The starting design is a nanobody directed at a polymerase nucleotidyl transferase domain-containing protein from Micrococcales.

Target: MSNDVHAPFPAAIHLDLAAIARACERHHVARLSLFGSVLTDRFDPDRSDVDLLVEFAPNAERTFHALFALQDELEQIVGRPVDLVQARNLRNPYLIKSITSSARDLYAA

Starting binder: DVQLVESGGGVVQPGGSLRLSCVASGYAVRDMRMGWYRQAPGKEREKVAHIFVYGQTEYADSAKGRFTISRDESKNTVYLQMNSLRPEDTAAYYCRARPRGEWEGYWGQGTLVTVSS

Modelled complex:
Amino acid sequence: MSNDVHAPFPAAIHLDLAAIARACERHHVARLSLFGSVLTDRFDPDRSDVDLLVEFAPNAERTFHALFALQDELEQIVGRPVDLVQARNLRNPYLIKSITSSARDLYAA
Amino acid sequence: DVQLVESGGGVVQPGGSLRLSCVASGYAVRDMRMGWYRQAPGKEREKVAHIFVYGQTEYADSAKGRFTISRDESKNTVYLQMNSLRPEDTAAYYCRARPRGEWEGYWGQGTLVTVSS
């Protein structure tokens, strides 16, 4: 029985995990996770965004520019519009619980 | 098609406040990535504030602590509350919306903010 929570999910999109890891390393990302509709049967591969949750390492540049530069790079890698959200900015406890209970890791440093 | 109409710009003294509004039609603001950009004369257009689909916000360093982006889903409107305005905030301010699943964003026509003594 496989318990690998890093497996691609869902089959409707292709994720180049090596390219993702390289981008995460360049940007000093500690953890990158999928969440939202991409993990559900509601995901429309033609119309839905890919929601990503990012945690930066302590030595990372966490500026506004750095966040959106990484988002743009990940969009090129994923081939879909990406909504890149910083974990540290989540404040709603119901949203935090929903995201963390269903999120799937793509990269961990 | 998404249409965006900005309003609320004007002339204000340093230290003053303005609230910009961006009324959207054609798509619900709760399902769009939206942001405010500004362009001062002779400068590149820059993003100053962003609101994610899930409601989280991010700000450029020049805006942190002074500007607040928010949305009102019942009015299909996104706001930029600008406090403690300075002459360097003088610019045309543009609303941008990027609906779920679309690569390209939509822009409003802009609203002018002038901060002068």

All structures here are computed, and the effect of each replacement is inferred from those models rather than measured. Numbering runs sequentially along each chain, not by an antibody scheme.

The binder's CDR2 and nearby framework cover a hydrophobic stretch of the target that includes Phe64, Phe68 and Val85. Binder Arg33 in CDR1, and Arg98 and Gly101 in CDR3, reach an acidic area around the target's Asp49 and Glu75. Each candidate is made from and compared with the reference, the best design so far. Replacements are always in the binder.

What does Val53Ile + Tyr59His do? These CDR2 residues only graze the target, at Asp83 and Phe64 respectively.

Prediction: Affinity increases, and this candidate becomes the reference. Both new side chains remain peripheral, with Ile53 also brushing target Asp49. Binder Arg33 loses its links to the target's Glu75 and Val82, and binder His50 leaves Phe64. These contacts do not explain the gain.

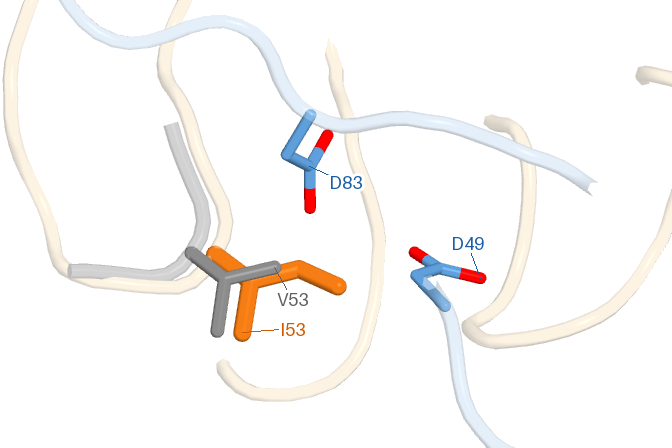
Val53Ile near target Asp49 and Asp83, with the old side chain gray, the new one orange and target residues blue. In every panel, a dashed line is a polar contact in that particular model; some don't hold up in repeat predictions, and the text doesn't count them.

How does Glu58Asp + Arg98Lys + Trp103Met fare? Glu58 lies against the target's Phe64, Leu67 and Phe68 and hydrogen-bonds to Gln86 and Asn89. Arg98 pairs with target Glu75, while Trp103 covers Glu75 and Gly79 through Pro81.

Prediction: A large loss, with no reliable placement of the binder. The charges are preserved, so shorter reach or the missing indole ring may be responsible.

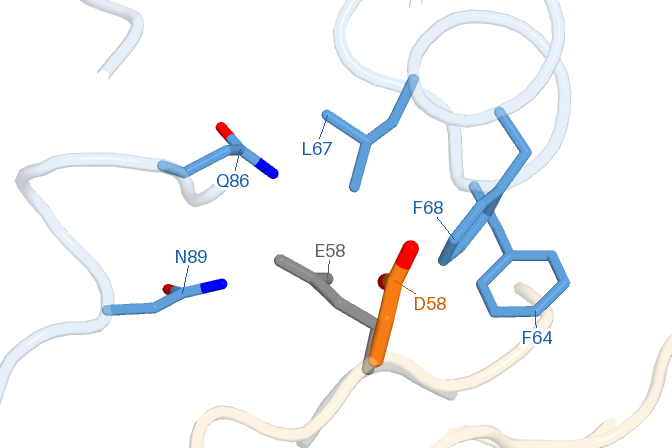
Glu58Asp overlaid on the reference pose, with target Phe64, Leu67, Phe68, Gln86 and Asn89.

What follows from Phe52Tyr + Trp103Ser? Phe52 rests against the target's Phe68 and Asp83 through Val85, and Trp103 spans the patch around Pro81.

Prediction: Affinity decreases sharply, and the binding pose is uncertain. Serine cannot cover the area that tryptophan does, and tyrosine's hydroxyl may be awkward to bury. Either could account for the loss.

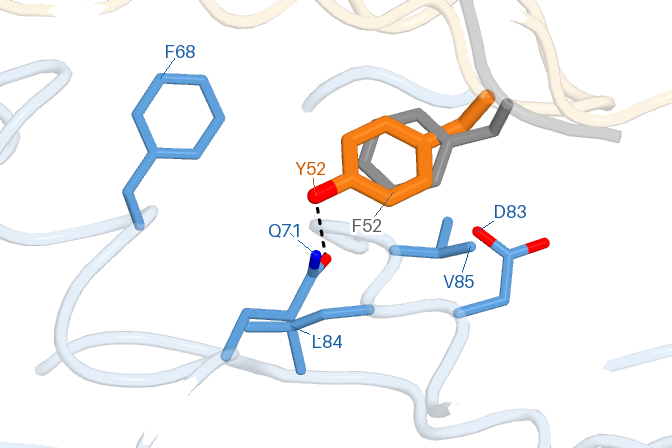
Phe52Tyr beside target Phe68, Gln71, Asp83, Leu84 and Val85.

Where does Tyr27Trp + Thr57Ile + Arg100Ser lead? Tyr27 has no steady target contact, Thr57 skims the target's Asn89, and Arg100 skims its Arg47 and Asp49.

Prediction: A loss, and the complex cannot be modelled with confidence. Such faint contacts offer little explanation, though serine does remove a positive charge near an acidic surface.

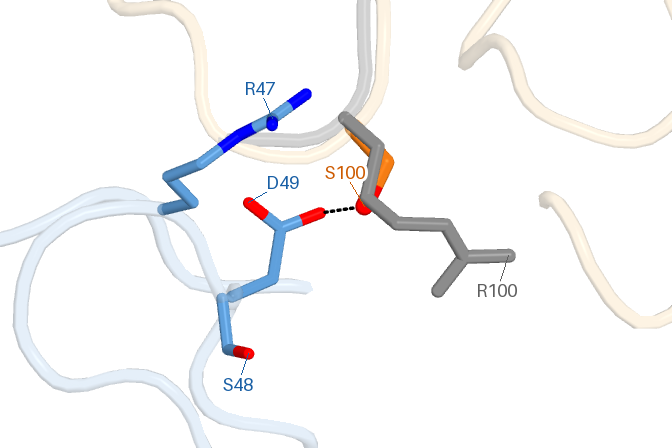
Arg100Ser near target Arg47, Ser48 and Asp49.

What is the effect of Arg33Lys + Glu58His + Gly101Lys? Arg33 forms salt bridges with the target's Asp49 and Asp83, Glu58 bonds to Gln86 and Asn89, and the Gly101 backbone bonds to Asp49.

Prediction: Affinity falls steeply, leaving no dependable pose. Histidine may miss glutamate's hydrogen bonds, and a side chain at position 101 may crowd the loop. Simply supplying lysines near the target's acids is evidently not enough.

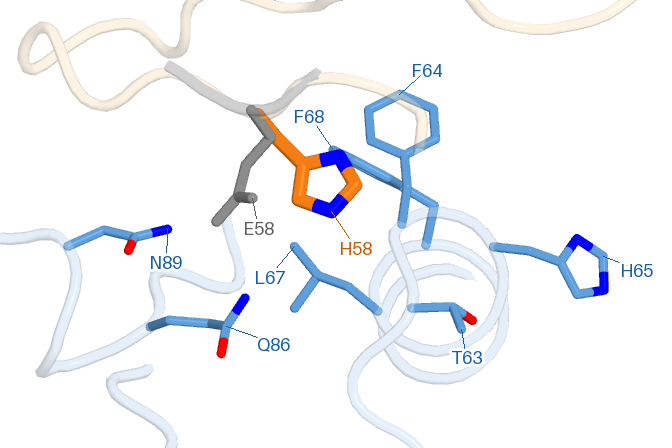
Glu58His overlaid on the reference pose, with target Phe64, Leu67, Phe68, Gln86 and Asn89.

What comes of Arg33Asn + Ile53Val? Arg33 pairs with the target's Asp49 and Asp83, which Ile53 only brushes. Valine is the starting residue at position 53.

Prediction: A large gain, making this the reference. Asn33 hydrogen-bonds to target Asp83, and Val53 stays marginal. A compact, neutral donor may fit here more easily than a long arginine, although the two replacements are not tested separately.

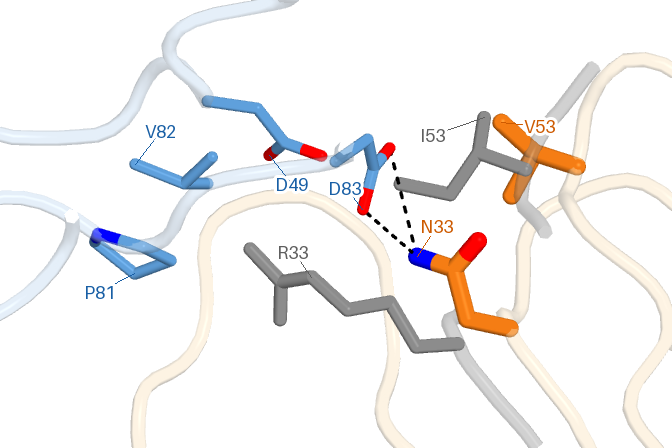
Arg33Asn + Ile53Val near target Asp49, Pro81, Val82 and Asp83.

How does the binder respond to Asn33Arg + Gly101Pro? Asn33 bonds to target Asp83, and the Gly101 backbone now bonds to both Asp49 and Arg80.

Prediction: Affinity decreases greatly, and the binder has no clear docking position. Proline lacks a backbone NH and restricts the loop's shape, which could break glycine's bonds. The returning arginine may also contribute.

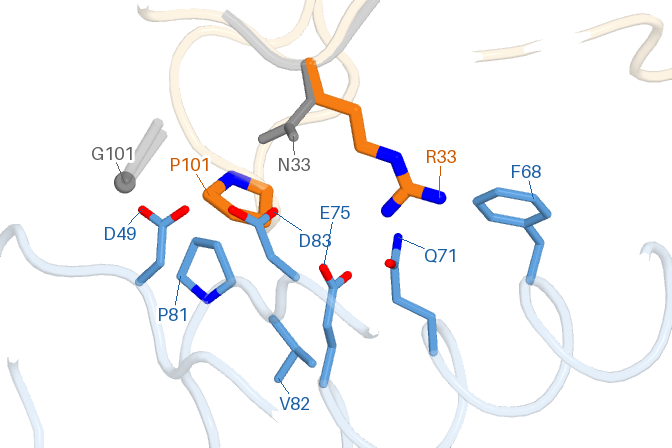
Gly101Pro + Asn33Arg overlaid on the reference pose, with target residues including Asp49, Glu75, Pro81 and Asp83.

What happens with Tyr54Phe + Glu58Leu? Tyr54 lies against the target's Phe35 and Leu95 and hydrogen-bonds to Asp51. Glu58 runs past target Phe64, Leu67 and Phe68 to bond with Gln86 and Asn89.

Prediction: A large loss, with the pose in doubt. Both replacements keep nonpolar bulk but remove hydrogen-bonding groups, suggesting that at least one of these polar tips matters.

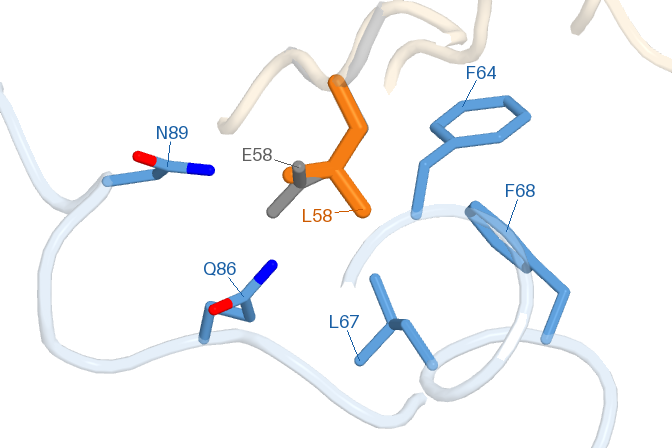
Glu58Leu overlaid on the reference pose, with target Phe64, Leu67, Phe68, Gln86 and Asn89.

What does Phe52Leu + His59Tyr bring? Phe52 contacts the target's Phe68 and Asp83 through Val85, while His59 just reaches Phe64.

Prediction: Affinity drops substantially. Leu52 retains only target Val85, and Tyr59 stays peripheral. Binder Arg98 switches from target Glu75 to Asp49, while binder Gln56 leaves Leu90 for Gln86 and Asn89. Losing the ring against target Phe68 may let the interface slip.

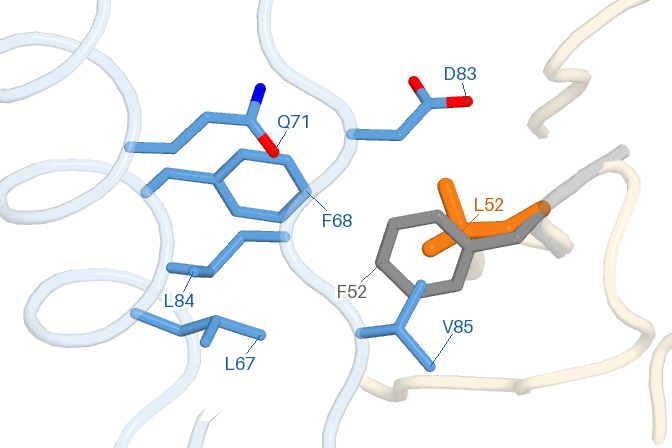
Phe52Leu among target Leu67, Phe68, Gln71, Asp83, Leu84 and Val85.

How does Asn33Arg + Arg100Asn compare? Asn33 hydrogen-bonds to target Asp83, and Arg100 grazes Asp49.

Prediction: The loss is large. Arg33 regains its salt bridges with the target's Asp49 and Asp83, and Asn100 remains marginal. Salt bridges alone therefore do not ensure a better prediction. The result fits a preference for asparagine at position 33, but removing the charge at 100 could also matter.

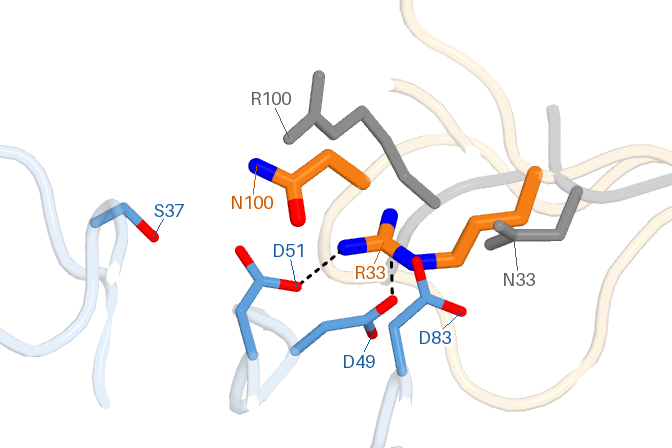
Asn33Arg + Arg100Asn near target Ser37, Asp49, Asp51 and Asp83.

What results from Phe52Lys + Gly101Phe? Phe52 sits by the target's Phe68 and Val85, and the Gly101 backbone bonds to Asp49 and Arg80.

Prediction: Affinity decreases markedly, and no trustworthy pose emerges. Lysine brings charge to a largely hydrophobic patch, while phenylalanine adds bulk where the backbone approaches the target closely. Both are plausible causes.

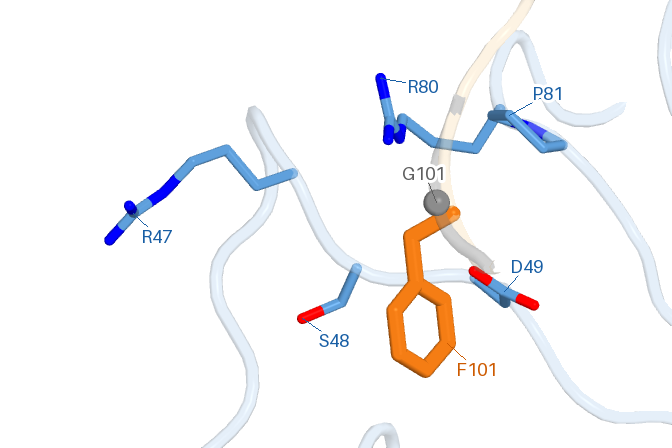
Gly101Phe overlaid on the reference pose, with target Arg47, Ser48, Asp49, Arg80 and Pro81.

How does Phe52Met + Arg100His + Glu102Ile turn out? Phe52 meets the target's Phe68 and Asp83 through Val85. Arg100 and Glu102 lightly touch target Asp49 and Pro81, respectively.

Prediction: A large loss, with the binder's placement unresolved. Flexible methionine may substitute poorly for a flat ring, and mostly neutral histidine offers the nearby aspartates little attraction.

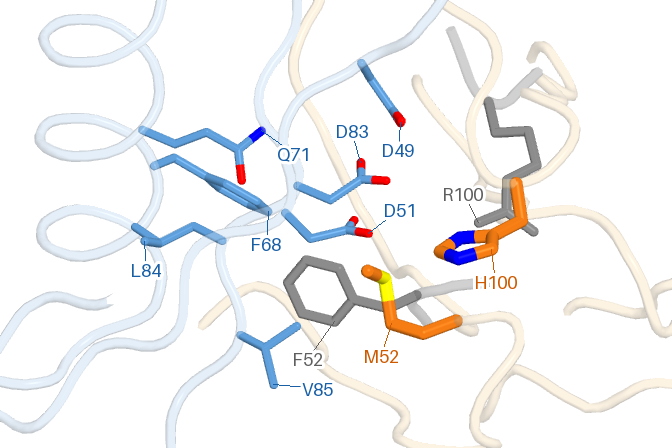
Phe52Met + Arg100His near target Asp49, Asp51, Phe68, Asp83 and Val85.

What changes with Phe52Asn + Gln56Glu? Phe52 lies between the target's Phe68 and the strand carrying Val85, and Gln56 rests on Val85 and Leu90.

Prediction: Affinity decreases. Asn52 only brushes target Leu84 and Val85. Glu56 keeps Val85, trades Leu90 for Asn89 and bonds to the Gln86 backbone. Binder Arg98 leaves target Glu75 for Asp49 and Asp83, and binder Arg100 also pairs with Asp83. These polar links may only partly offset the lost aromatic contact.

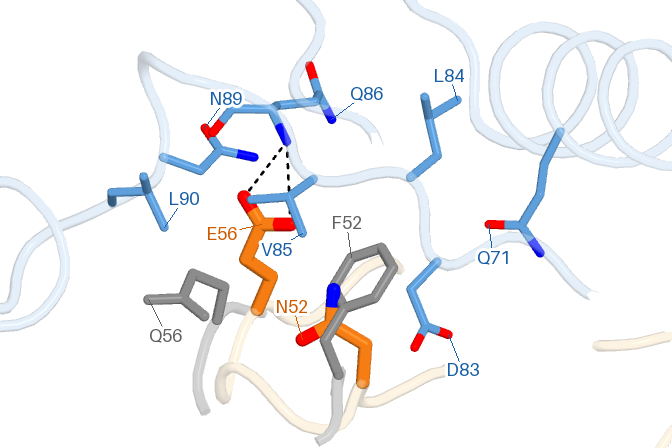
Gln56Glu + Phe52Asn beside target Leu84, Val85, Gln86, Asn89 and Leu90.

What about His50Phe + His59Leu + Arg100Lys? His50 contacts the target's Phe68, while His59 and Arg100 only skim Phe64 and Asp49, respectively.

Prediction: A gain, and this candidate becomes the reference. Phe50 meets both target Phe64 and Phe68, Lys100 forms salt bridges with Asp49, Asp51 and Asp83, and Leu59 stays peripheral. The backbone of binder Thr57 now bonds to target Asn89, while binder Phe52 keeps only Phe68. Fuller aromatic packing and a well-placed charge may both help, though neither is isolated.

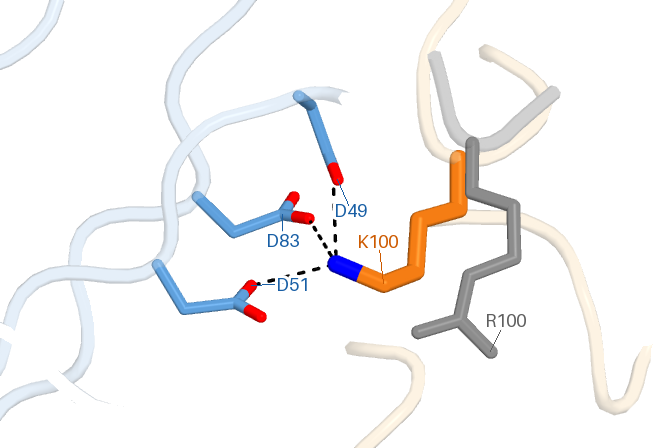
Arg100Lys with target Asp49, Asp51 and Asp83.

What does Phe52Trp + Tyr54Arg + Thr57Ser produce? Phe52 touches target Phe68, and the Thr57 backbone bonds to Asn89. Tyr54 contacts the target's Phe35, Val85 and Leu95 and bonds to Asp51.

Prediction: Affinity decreases sharply. Trp52 reaches target Leu67 and Asp83 as well as Phe68. Arg54 pairs with Asp51 and keeps Phe35 but loses Val85 and Leu95, and Ser57 no longer bonds to Asn89. The new contacts apparently cannot compensate for those lost, and tryptophan may be too bulky.

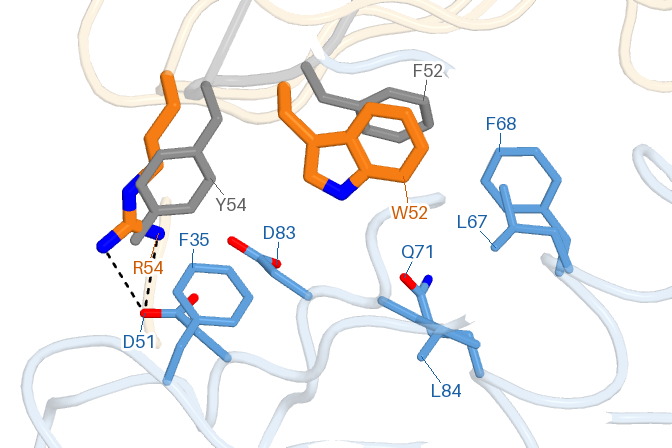
Tyr54Arg + Phe52Trp with target Phe35, Asp51, Leu67, Phe68 and Asp83.

How does Phe50Met + Tyr54Lys perform? Phe50 lies against the target's Phe64 and Phe68. Tyr54 sits among target Phe35, Val85 and Leu95 while bonding to Asp51.

Prediction: A large loss, without a credible pose. Both positions give up rings for flexible chains, which probably cover these hydrophobic surfaces less well.

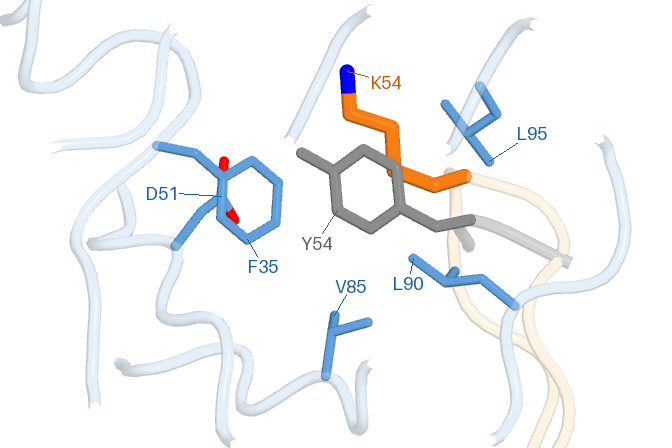
Tyr54Lys with target Phe35, Asp51, Val85, Leu90 and Leu95.

The best design overall is the reference obtained with His50Phe + His59Leu + Arg100Lys. Relative to the start it carries Arg33Asn + His50Phe + Tyr59Leu + Arg100Lys, with a large predicted gain in affinity and a confidently modelled interface.

Final binder: DVQLVESGGGVVQPGGSLRLSCVASGYAVRDMNMGWYRQAPGKEREKVAFIFVYGQTELADSAKGRFTISRDESKNTVYLQMNSLRPEDTAAYYCRARPKGEWEGYWGQGTLVTVSS

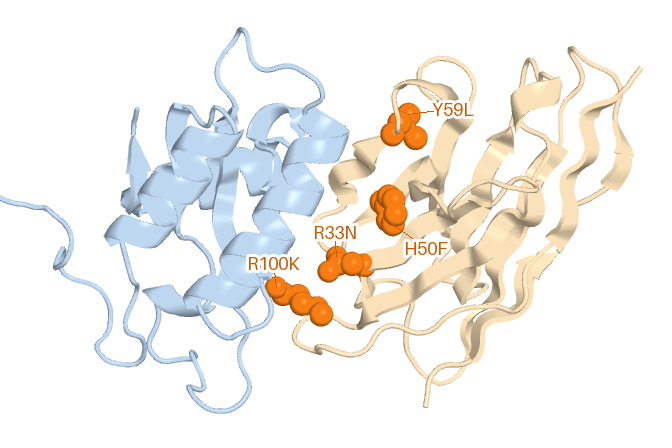
The final complex, with the target pale blue, the binder pale orange and side chains that differ from the start shown as orange spheres.

Because the replacements come in groups, preferences at single positions remain inferences. Against the target's Phe64 and Phe68, the predictions favor phenylalanines at binder positions 50 and 52, flanked by framework Lys47 and Ala60. They also favor side chains that combine packing with hydrogen bonding: Tyr54 for the target's Phe35, Leu95 and Asp51, and Glu58 for its Phe64, Leu67, Gln86 and Asn89. Binder Gln56 and the Thr57 backbone add contacts around target Asn89.

At the acidic area, the predictions favor a small neutral Asn33 facing target Asp83, Lys100 among the aspartates and Arg98 paired with Glu75. Binder Gly101 lets the backbone approach target Asp49, and Trp103 covers the patch around Pro81. The predictions disfavor candidates that replace Phe52, Tyr54, Glu58 or Trp103, put any side chain tried at position 101, or restore arginine at 33, even when they gain salt bridges.